# Tuning a minibinder against a clostridial cold-shock protein

The target, a cold-shock protein from Clostridia: MSETKCGTVKWFSAKKGYGFVTGEDGEDYFAHFSQIKMEGFKRLSGKQPVQFEVGADENGREIAVNIVPLTTGEEA

The starting design, a minibinder of 72 residues: EEAEAEAEEENDSPLERRIALLTQRRLMKIIRIIERKNKSGILSLSESQRIRIYMRINEILYARAKKEILAQ

The two are predicted to dock like this:
């Protein structure tokens, strides 16, 4: 069962198509745009809240997968 | 690193956005093909392997899209 975490975007480059998110555990996770669950142009903004699952590459490096942007300001 | 991250977010110019949009649009076509084949079992690549491939292709497509847009 994949581990689901919440966090915020540390930085994301639309040019490179990737960035990092910081989880509530304080760890940084690699975030590629292909893992972002949004319609249209897939990008993230700094400090944007997100929910994601933890994955790992062949070397055991942790990455963010199934990244869901949380639109907290709209609900408030 | 932090300066670069802030600059890229703050400096997301209309030109860079146009290049990135074209790049992402083209790359998504490739991603859909690879993801479909991987789900069906034709390919057996891990998530990290697929992401690494997509990052490589993004670099190529971005450079091409930039040249195309600047040539207009």
């Amino acid at each position: 069962m994949s581990e689901t975490k919440c966090g915020t975007v540390k930085w994301f480059s639309a040019k490179k198509g990737y960035g990092f998110v910081t989880g509530e555990d304080g760890e940084d996770y690699f975030a590629h745009f292909s893992q972002i669950k949004m319609e249209g142009f897939k990008r993230l903004s700094g400090k944007q809240p997100v929910q994601f699952e933890v994955g790992a590459d062949e070397n055991g490096r942790e990455i963010a997968v199934n990244i869901v942007p949380l639109t907290t300001g709209e609900e408030a | 690193e932090e300066a670069e991250a802030e600059a890229e977010e703050e400096n997301d110019s209309p030109l860079e956005r146009r290049i990135a949009l074209l790049t992402q649009r083209r790359l998504m076509k490739i991603i859909r093909i690879i993801e479909r084949k991987n789900k069906s079992g034709i390919l057996s690549l891990s998530e990290s392997q697929r992401i690494r491939i997509y990052m490589r292709i993004n670099e190529i497509l971005y450079a091409r899209a930039k040249k195309e847009i600047l040539a207009q």

The site is a surface of strands and loops rich in aromatic side chains, and the starting binder holds it with two of its three helices. Helix 2 covers the target's Phe33, Phe41 and Lys42. Helix 3 crosses the target's Tyr18, Phe30 and His32, reaching its Glu58 loop at one end and its Lys15 loop at the other. Nothing here has been assayed: all structures and effects on binding are computed predictions.

Each step alters the best design so far, called the incumbent, and a change is carried forward only if the variant ranks higher.

## Helix 1 and the connecting loops

If we introduce E4A, we see steady predicted binding. Position 4 is in binder helix 1, and neither glutamate nor alanine keeps up a contact with the target from there. Removing the charge has no evident consequence, so the starting design remains the incumbent.

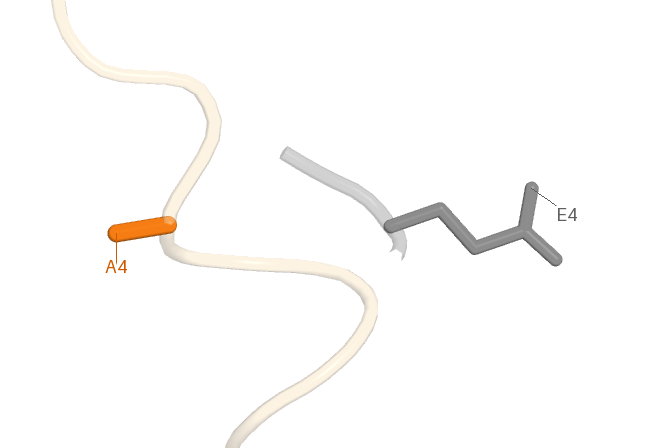
E4A, with the old binder laid onto the new pose and no target residue near enough to draw; close-ups show the old side chain in gray, the new one in orange and target residues in blue. Dashes in these pictures mark polar contacts in a single prediction; the text follows the consensus of the predictions, so the two can differ.

For E9Y, the computed call on binding is unchanged relative to the incumbent. The binder's Glu9, further along helix 1, has no lasting partner on the target, and tyrosine finds none either. A large ring offers plenty of surface to bury, but here it goes unused.

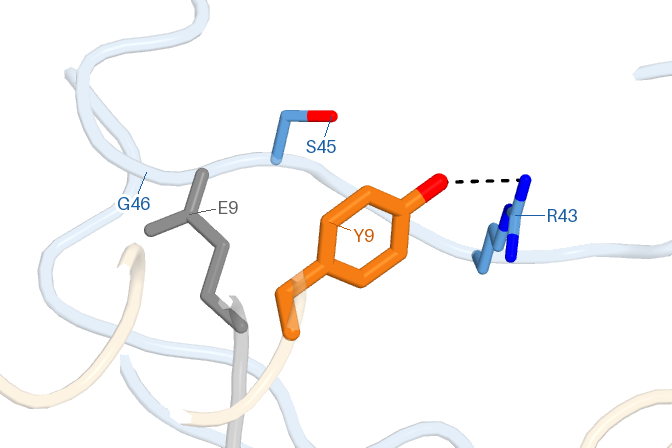
E9Y, with the target's Arg43, Ser45 and Gly46.

The E9A variant's affinity is predicted to rise above the incumbent's. Where glutamate had no stable contact, alanine nestles against the target's Trp11, Phe12 and Ser13. More of helix 1 engages too: binder Glu2 meets target Phe20, binder Ala5 meets target Tyr18, and binder Glu6 meets target Trp11. A nonpolar residue that favors a helix plausibly helps this segment settle on the aromatic patch. E9A is carried forward.

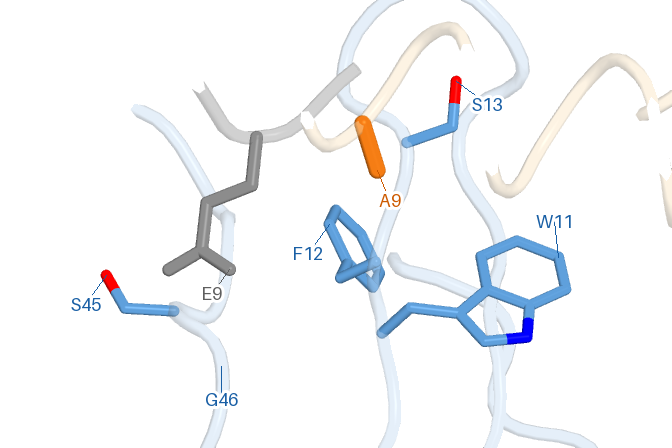
E9A, with the target's Trp11, Phe12, Ser13, Ser45 and Gly46.

If we introduce S46A, modelled binding holds steady. The binder's Ser46, in the loop before helix 3, only grazes the target's Glu58 in this incumbent, and alanine has no regular contact. The hydroxyl seems to contribute little, but removing it gains nothing, so serine stays.

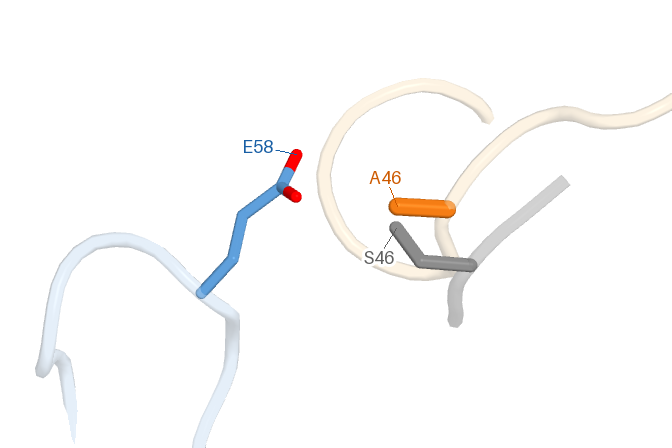
S46A, with the target's Glu58.

For A5V together with E8D, the prediction is weakened binding. In helix 1, binder Ala5 rests on the target's Trp11 and Tyr18, while binder Glu8 lies against the target's Lys15 and forms a salt bridge with it. Neither replacement keeps these contacts. The binder's Glu2 and Glu6 also leave their aromatic partners, although its Ile51 picks up the target's Gln35.

Valine branches close to the backbone and aspartate has a shorter reach than glutamate, and both suit a helix less well than the residues they replace. Either could be responsible, and the pair is dropped.

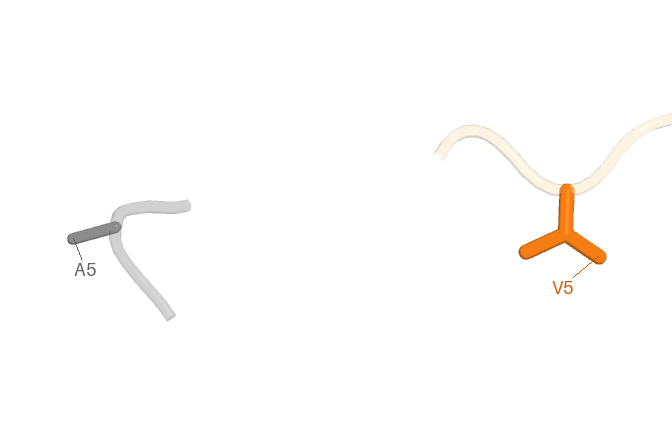
A5V, with the old binder laid onto the new pose and no target residue within drawing range.

## Around the target's Trp11, Lys15 and Arg43

With E2N and Y62G together, predicted affinity sinks far below the incumbent's. Beforehand, binder Glu2 in helix 1 leans on the target's Phe20, and binder Tyr62 in helix 3 leans on its Lys15. The variant cannot be placed reliably on the target, so there are no new contacts to interpret. Glycine removes an entire ring and tends to loosen a helix, but this step alone cannot divide the blame between the two changes.

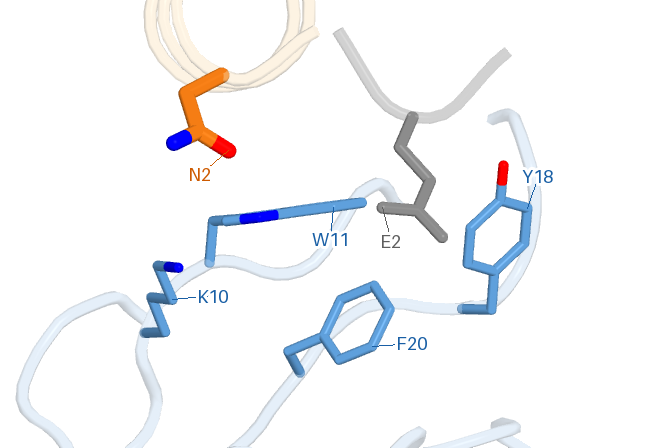
E2N, with the variant laid onto the earlier design's pose beside the target's Lys10, Trp11, Tyr18 and Phe20.

If we introduce D12E, we see much the same predicted binding. The binder's Asp12, in the loop after helix 1, forms a salt bridge with the target's Arg43, and glutamate preserves it. The flexible arginine apparently accommodates either length of acid. Aspartate stays.

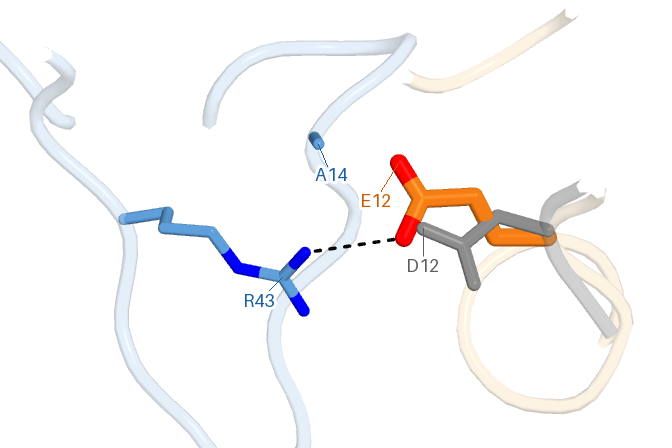
D12E, with the target's Ala14 and Arg43.

For A5Y, the computed call is weakened binding relative to the incumbent. Alanine at binder position 5 touches both Trp11 and Tyr18 of the target, whereas tyrosine retains only Trp11, and the pose shifts. The binder's Glu2, Glu6 and Glu8 stop packing against the target's Phe20, Trp11 and Lys15, respectively. The likely explanation is that a bulky, rigid ring fits poorly between the helix and this patch, even though the patch is itself aromatic.

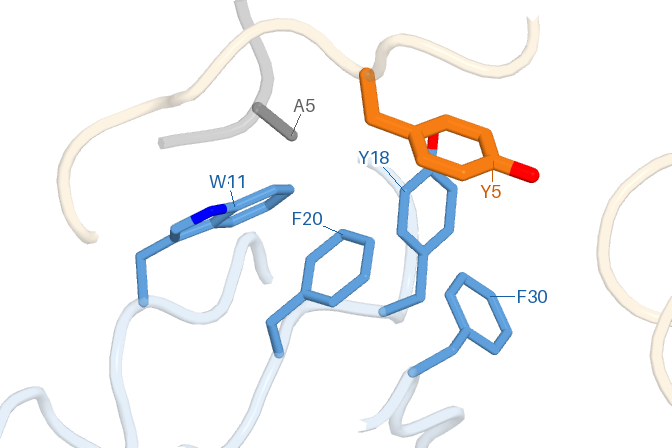
A5Y, with the old binder laid onto the new pose beside the target's Trp11, Tyr18, Phe20 and Phe30.

The Y62Q variant's affinity is expected to fall far below the incumbent's. The binder's Tyr62 lies against the target's Lys15, and with glutamine in its place no dependable bound arrangement emerges. An aromatic ring gives a lysine's long hydrocarbon stem a broad surface to rest on, which a flexible amide may be unable to replace. This change isolates position 62, suggesting that losing the tyrosine could also account for the earlier result with E2N and Y62G.

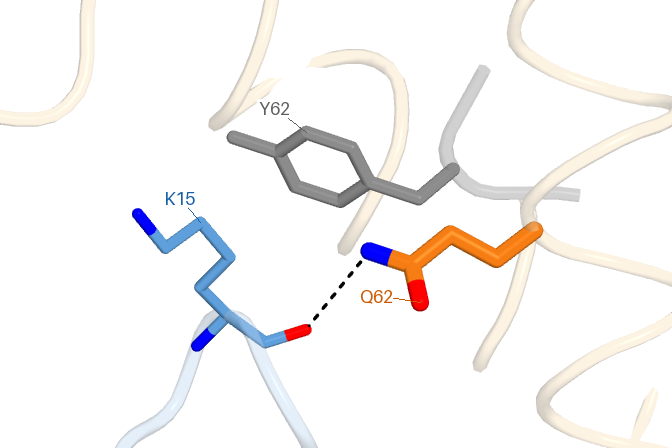
Y62Q, with the target's Lys15.

## The faces of helices 2 and 3

If we introduce E47L, we see much tighter predicted binding. At the start of helix 3, binder Glu47 hydrogen-bonds to the target's Gln35 and lies against its Ile63. Leucine gives up the hydrogen bond and keeps the Ile63 contact. Elsewhere, binder Glu2 gains a salt bridge with the target's Arg61.

Holding a carboxylate against a hydrophobic side chain costs it some of its surrounding water, and a hydrogen bond may not repay that cost. Leucine probably suits this nonpolar spot better. E47L joins E9A in the incumbent.

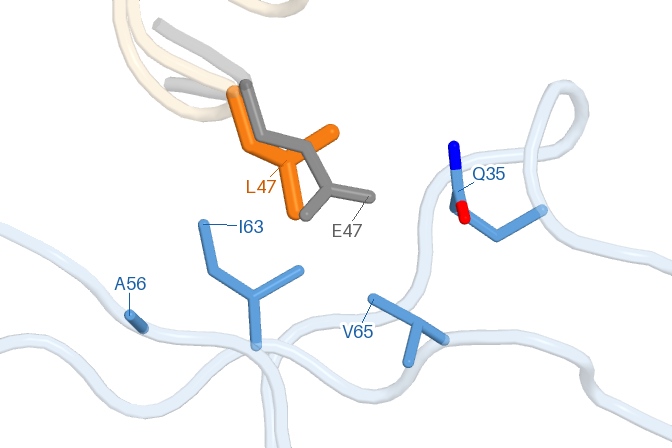
E47L, with the target's Gln35, Ala56, Ile63 and Val65.

For R17A, modelled binding is unchanged relative to the incumbent. The binder's Arg17, in helix 2, puts a positive charge near the target's Arg43. Alanine removes that charge and just brushes the target's Phe41. The apparent repulsion may cost little because long, flexible side chains can turn toward water. Arginine stays.

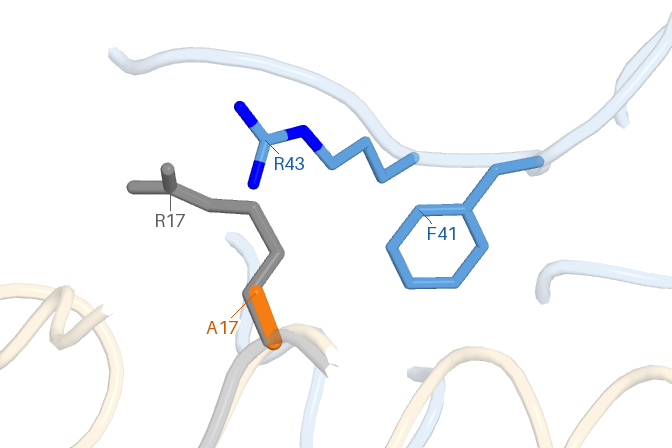
R17A, with the target's Phe41 and Arg43.

The R52H variant's predicted affinity stays about level with the incumbent's. In this design, Arg52 of binder helix 3 makes only a glancing contact with the target's Asn59, and histidine has no persistent partner. Little seems to be at stake, and the change is not kept.

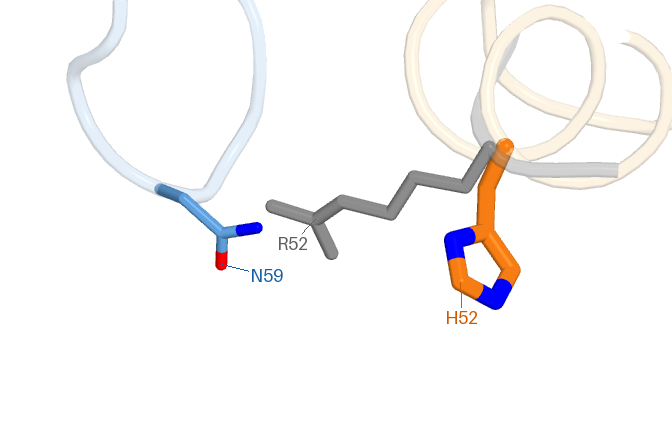
R52H, with the target's Asn59.

If we introduce N58E, we see much looser predicted binding. The binder's Asn58, in helix 3, hydrogen-bonds to the backbone of the target's Lys15. Glutamate merely skims the target's Lys16, Gly17, His32 and Phe33. Binder Met55 gains a contact with target His32, but binder Ala20 loses target Ala14, and binder Ile51 loses target Phe30.

Asparagine's amide can donate a hydrogen bond, which a charged carboxylate cannot, and a backbone partner has little freedom to adjust. The longer, charged replacement probably breaks this anchor and disturbs the packing around it.

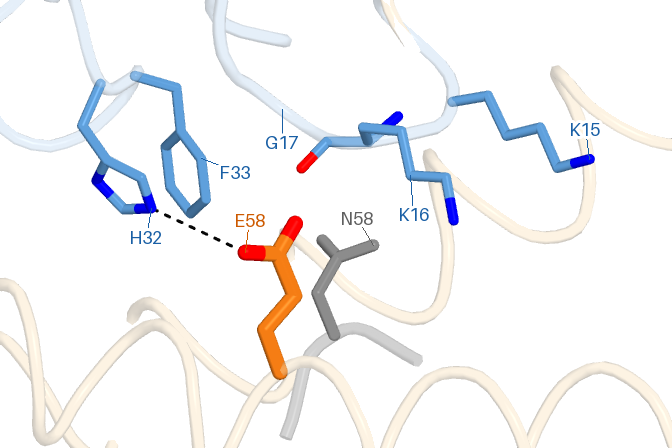
N58E, with the target's Lys15, Lys16, Gly17, His32 and Phe33.

For L21M, the computed call is unchanged binding. Leu21 of binder helix 2 sits against the target's Phe41, and methionine does the same. The ring appears content with either hydrophobic side chain, so leucine stays.

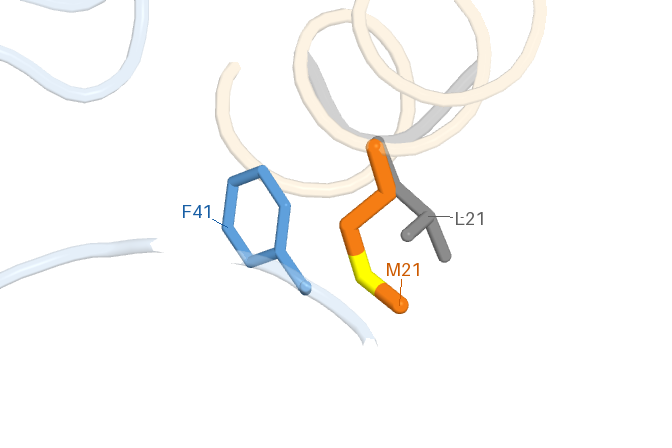
L21M, with the target's Phe41.

With E1S and S48G together, predicted affinity rises above the incumbent's. At the binder's N-terminus, Glu1 lightly touches the target's Tyr18, and serine is similarly peripheral to its Lys16 and Tyr18. In helix 3, binder Ser48 presses on the target's Asp57, while glycine makes only faint contact with its Asp57, Glu58 and Ile63.

These contacts do not explain the gain. Removing a side chain might ease the fit of helix 3, but neither change is tested alone, so neither earns the credit. Both are carried forward.

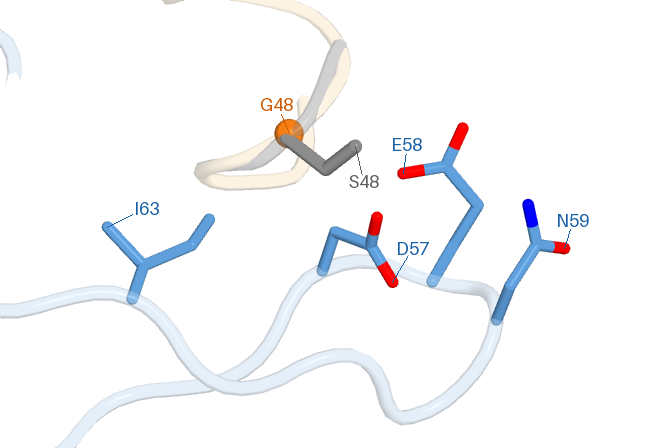
S48G, with the target's Asp57, Glu58, Asn59 and Ile63.

If we introduce M28W and I51S, modelled binding loosens. In helix 2, binder Met28 covers the target's Phe33 and Lys42, and tryptophan keeps both while adding the target's Ser34. In helix 3, binder Ile51 fits among the target's Phe30, His32 and Ile63, whereas serine scarcely reaches Phe30 and Ile63. Lost hydrophobic packing at position 51 is the natural suspect, although the tryptophan may carry a cost of its own. Neither change is kept.

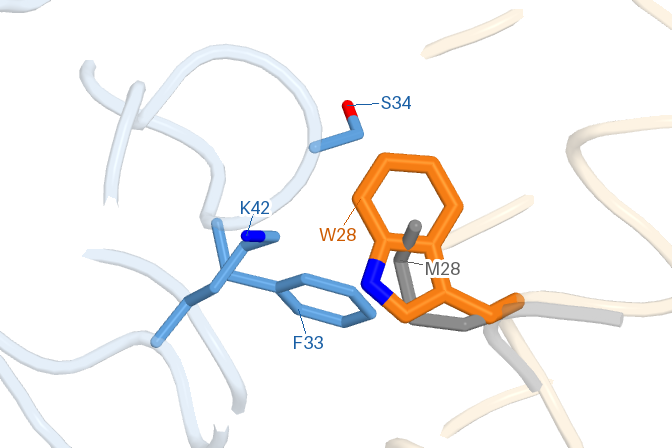
M28W, with the target's Phe33, Ser34 and Lys42.

## Side chains near the target's Trp11 and Phe41

For A9L, the prediction is unchanged binding relative to the incumbent. The binder's Ala9 contacts the target's Trp11, Phe12 and Ser13, and leucine holds on to none of them. Binder Glu2 also loses target Phe20, and binder Ala5 loses target Trp11 and Lys16.

The level outcome is hard to explain from these losses, and it cautions against concluding that position 9 must be small. Alanine and leucine are both aliphatic and both favor helices, which may matter more. Alanine stays.

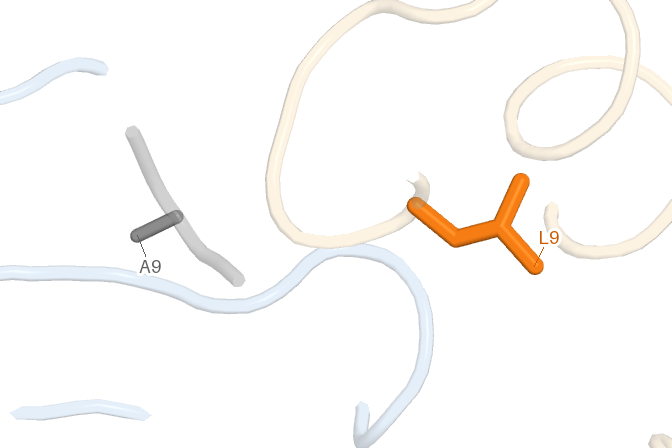
A9L, with the old binder laid onto the new pose and no target residue close enough to show.

The A5L variant's affinity is expected to stay level with the incumbent's. Like alanine, leucine at binder position 5 contacts the target's Trp11, Lys16 and Tyr18. Binder Glu2 gains a salt bridge with target Lys10, along with a hydrogen bond and packing against target Trp11, while binder Ala9 loses target Trp11 and Phe12. Gains and losses may cancel. The position evidently has room for a flexible aliphatic chain, but the incumbent stands.

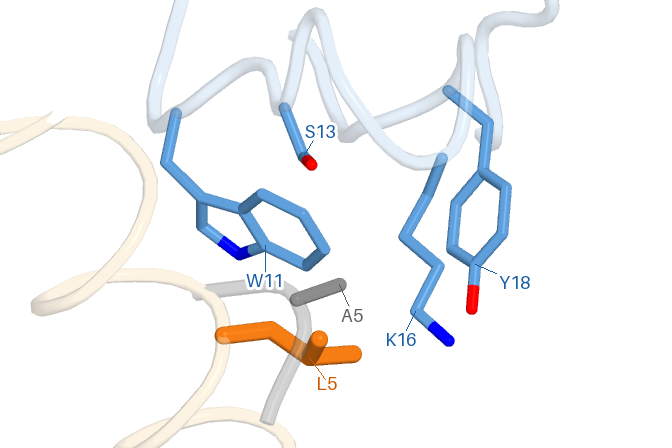
A5L, with the target's Trp11, Ser13, Lys16 and Tyr18.

If we introduce L21M again, now in a design carrying E1S and S48G, we see steady predicted binding. Leucine and methionine at this binder position both rest on the target's Phe41, as before. They appear interchangeable in either background, and leucine is retained.

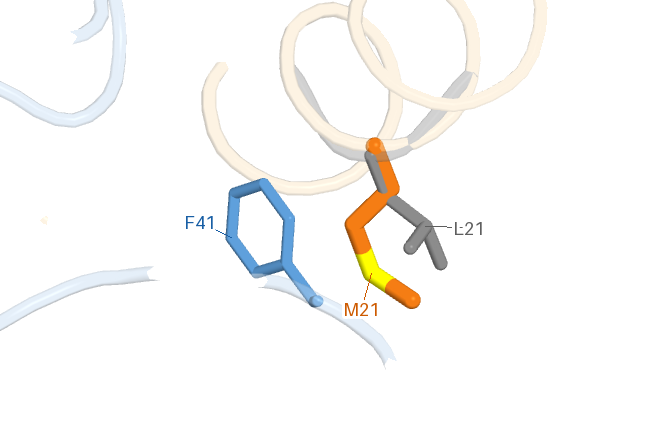
L21M in this background, with the target's Phe41.

## The whole interface

The best design carries E1S, E9A, E47L and S48G. It is predicted to bind far better than the start, with a confidently modelled interface involving all three helices.

Its sequence: SEAEAEAEAENDSPLERRIALLTQRRLMKIIRIIERKNKSGILSLSLGQRIRIYMRINEILYARAKKEILAQ

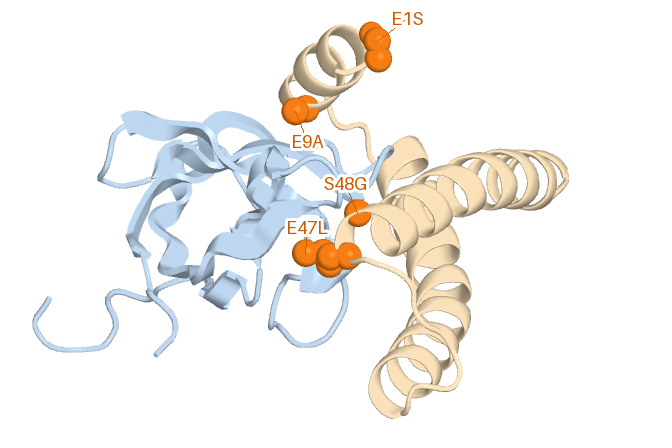
The final complex, with the target in pale blue, the binder in pale orange and the side chains that differ from the start as orange spheres.

The predictions favor a binder that covers this target's aromatic and aliphatic surface with nonpolar side chains and keeps a few well-placed polar contacts. The clearest preferences are on binder helix 3: leucine at 47 against the target's Ile63, asparagine at 58 bonded to the backbone of its Lys15, and tyrosine at 62 lying against that same lysine. A hydrophobic residue at binder position 51 also looks useful, though that evidence comes from a paired change, as does the support for Ser1 and Gly48.

Binder helix 2 covers the target's Phe33 and Phe41, with leucine or methionine serving equally at 21. Its Gln24 bonds to the backbone of the target's Lys42, but that position is untested. On binder helix 1, the predictions accept alanine or leucine at 5 and 9, and in the following loop either acid at 12 pairs with the target's Arg43.

The binder substitutions to avoid are tyrosine at 5, glutamate at 47 or 58, loss of the ring at 62, and the pairs A5V with E8D and M28W with I51S.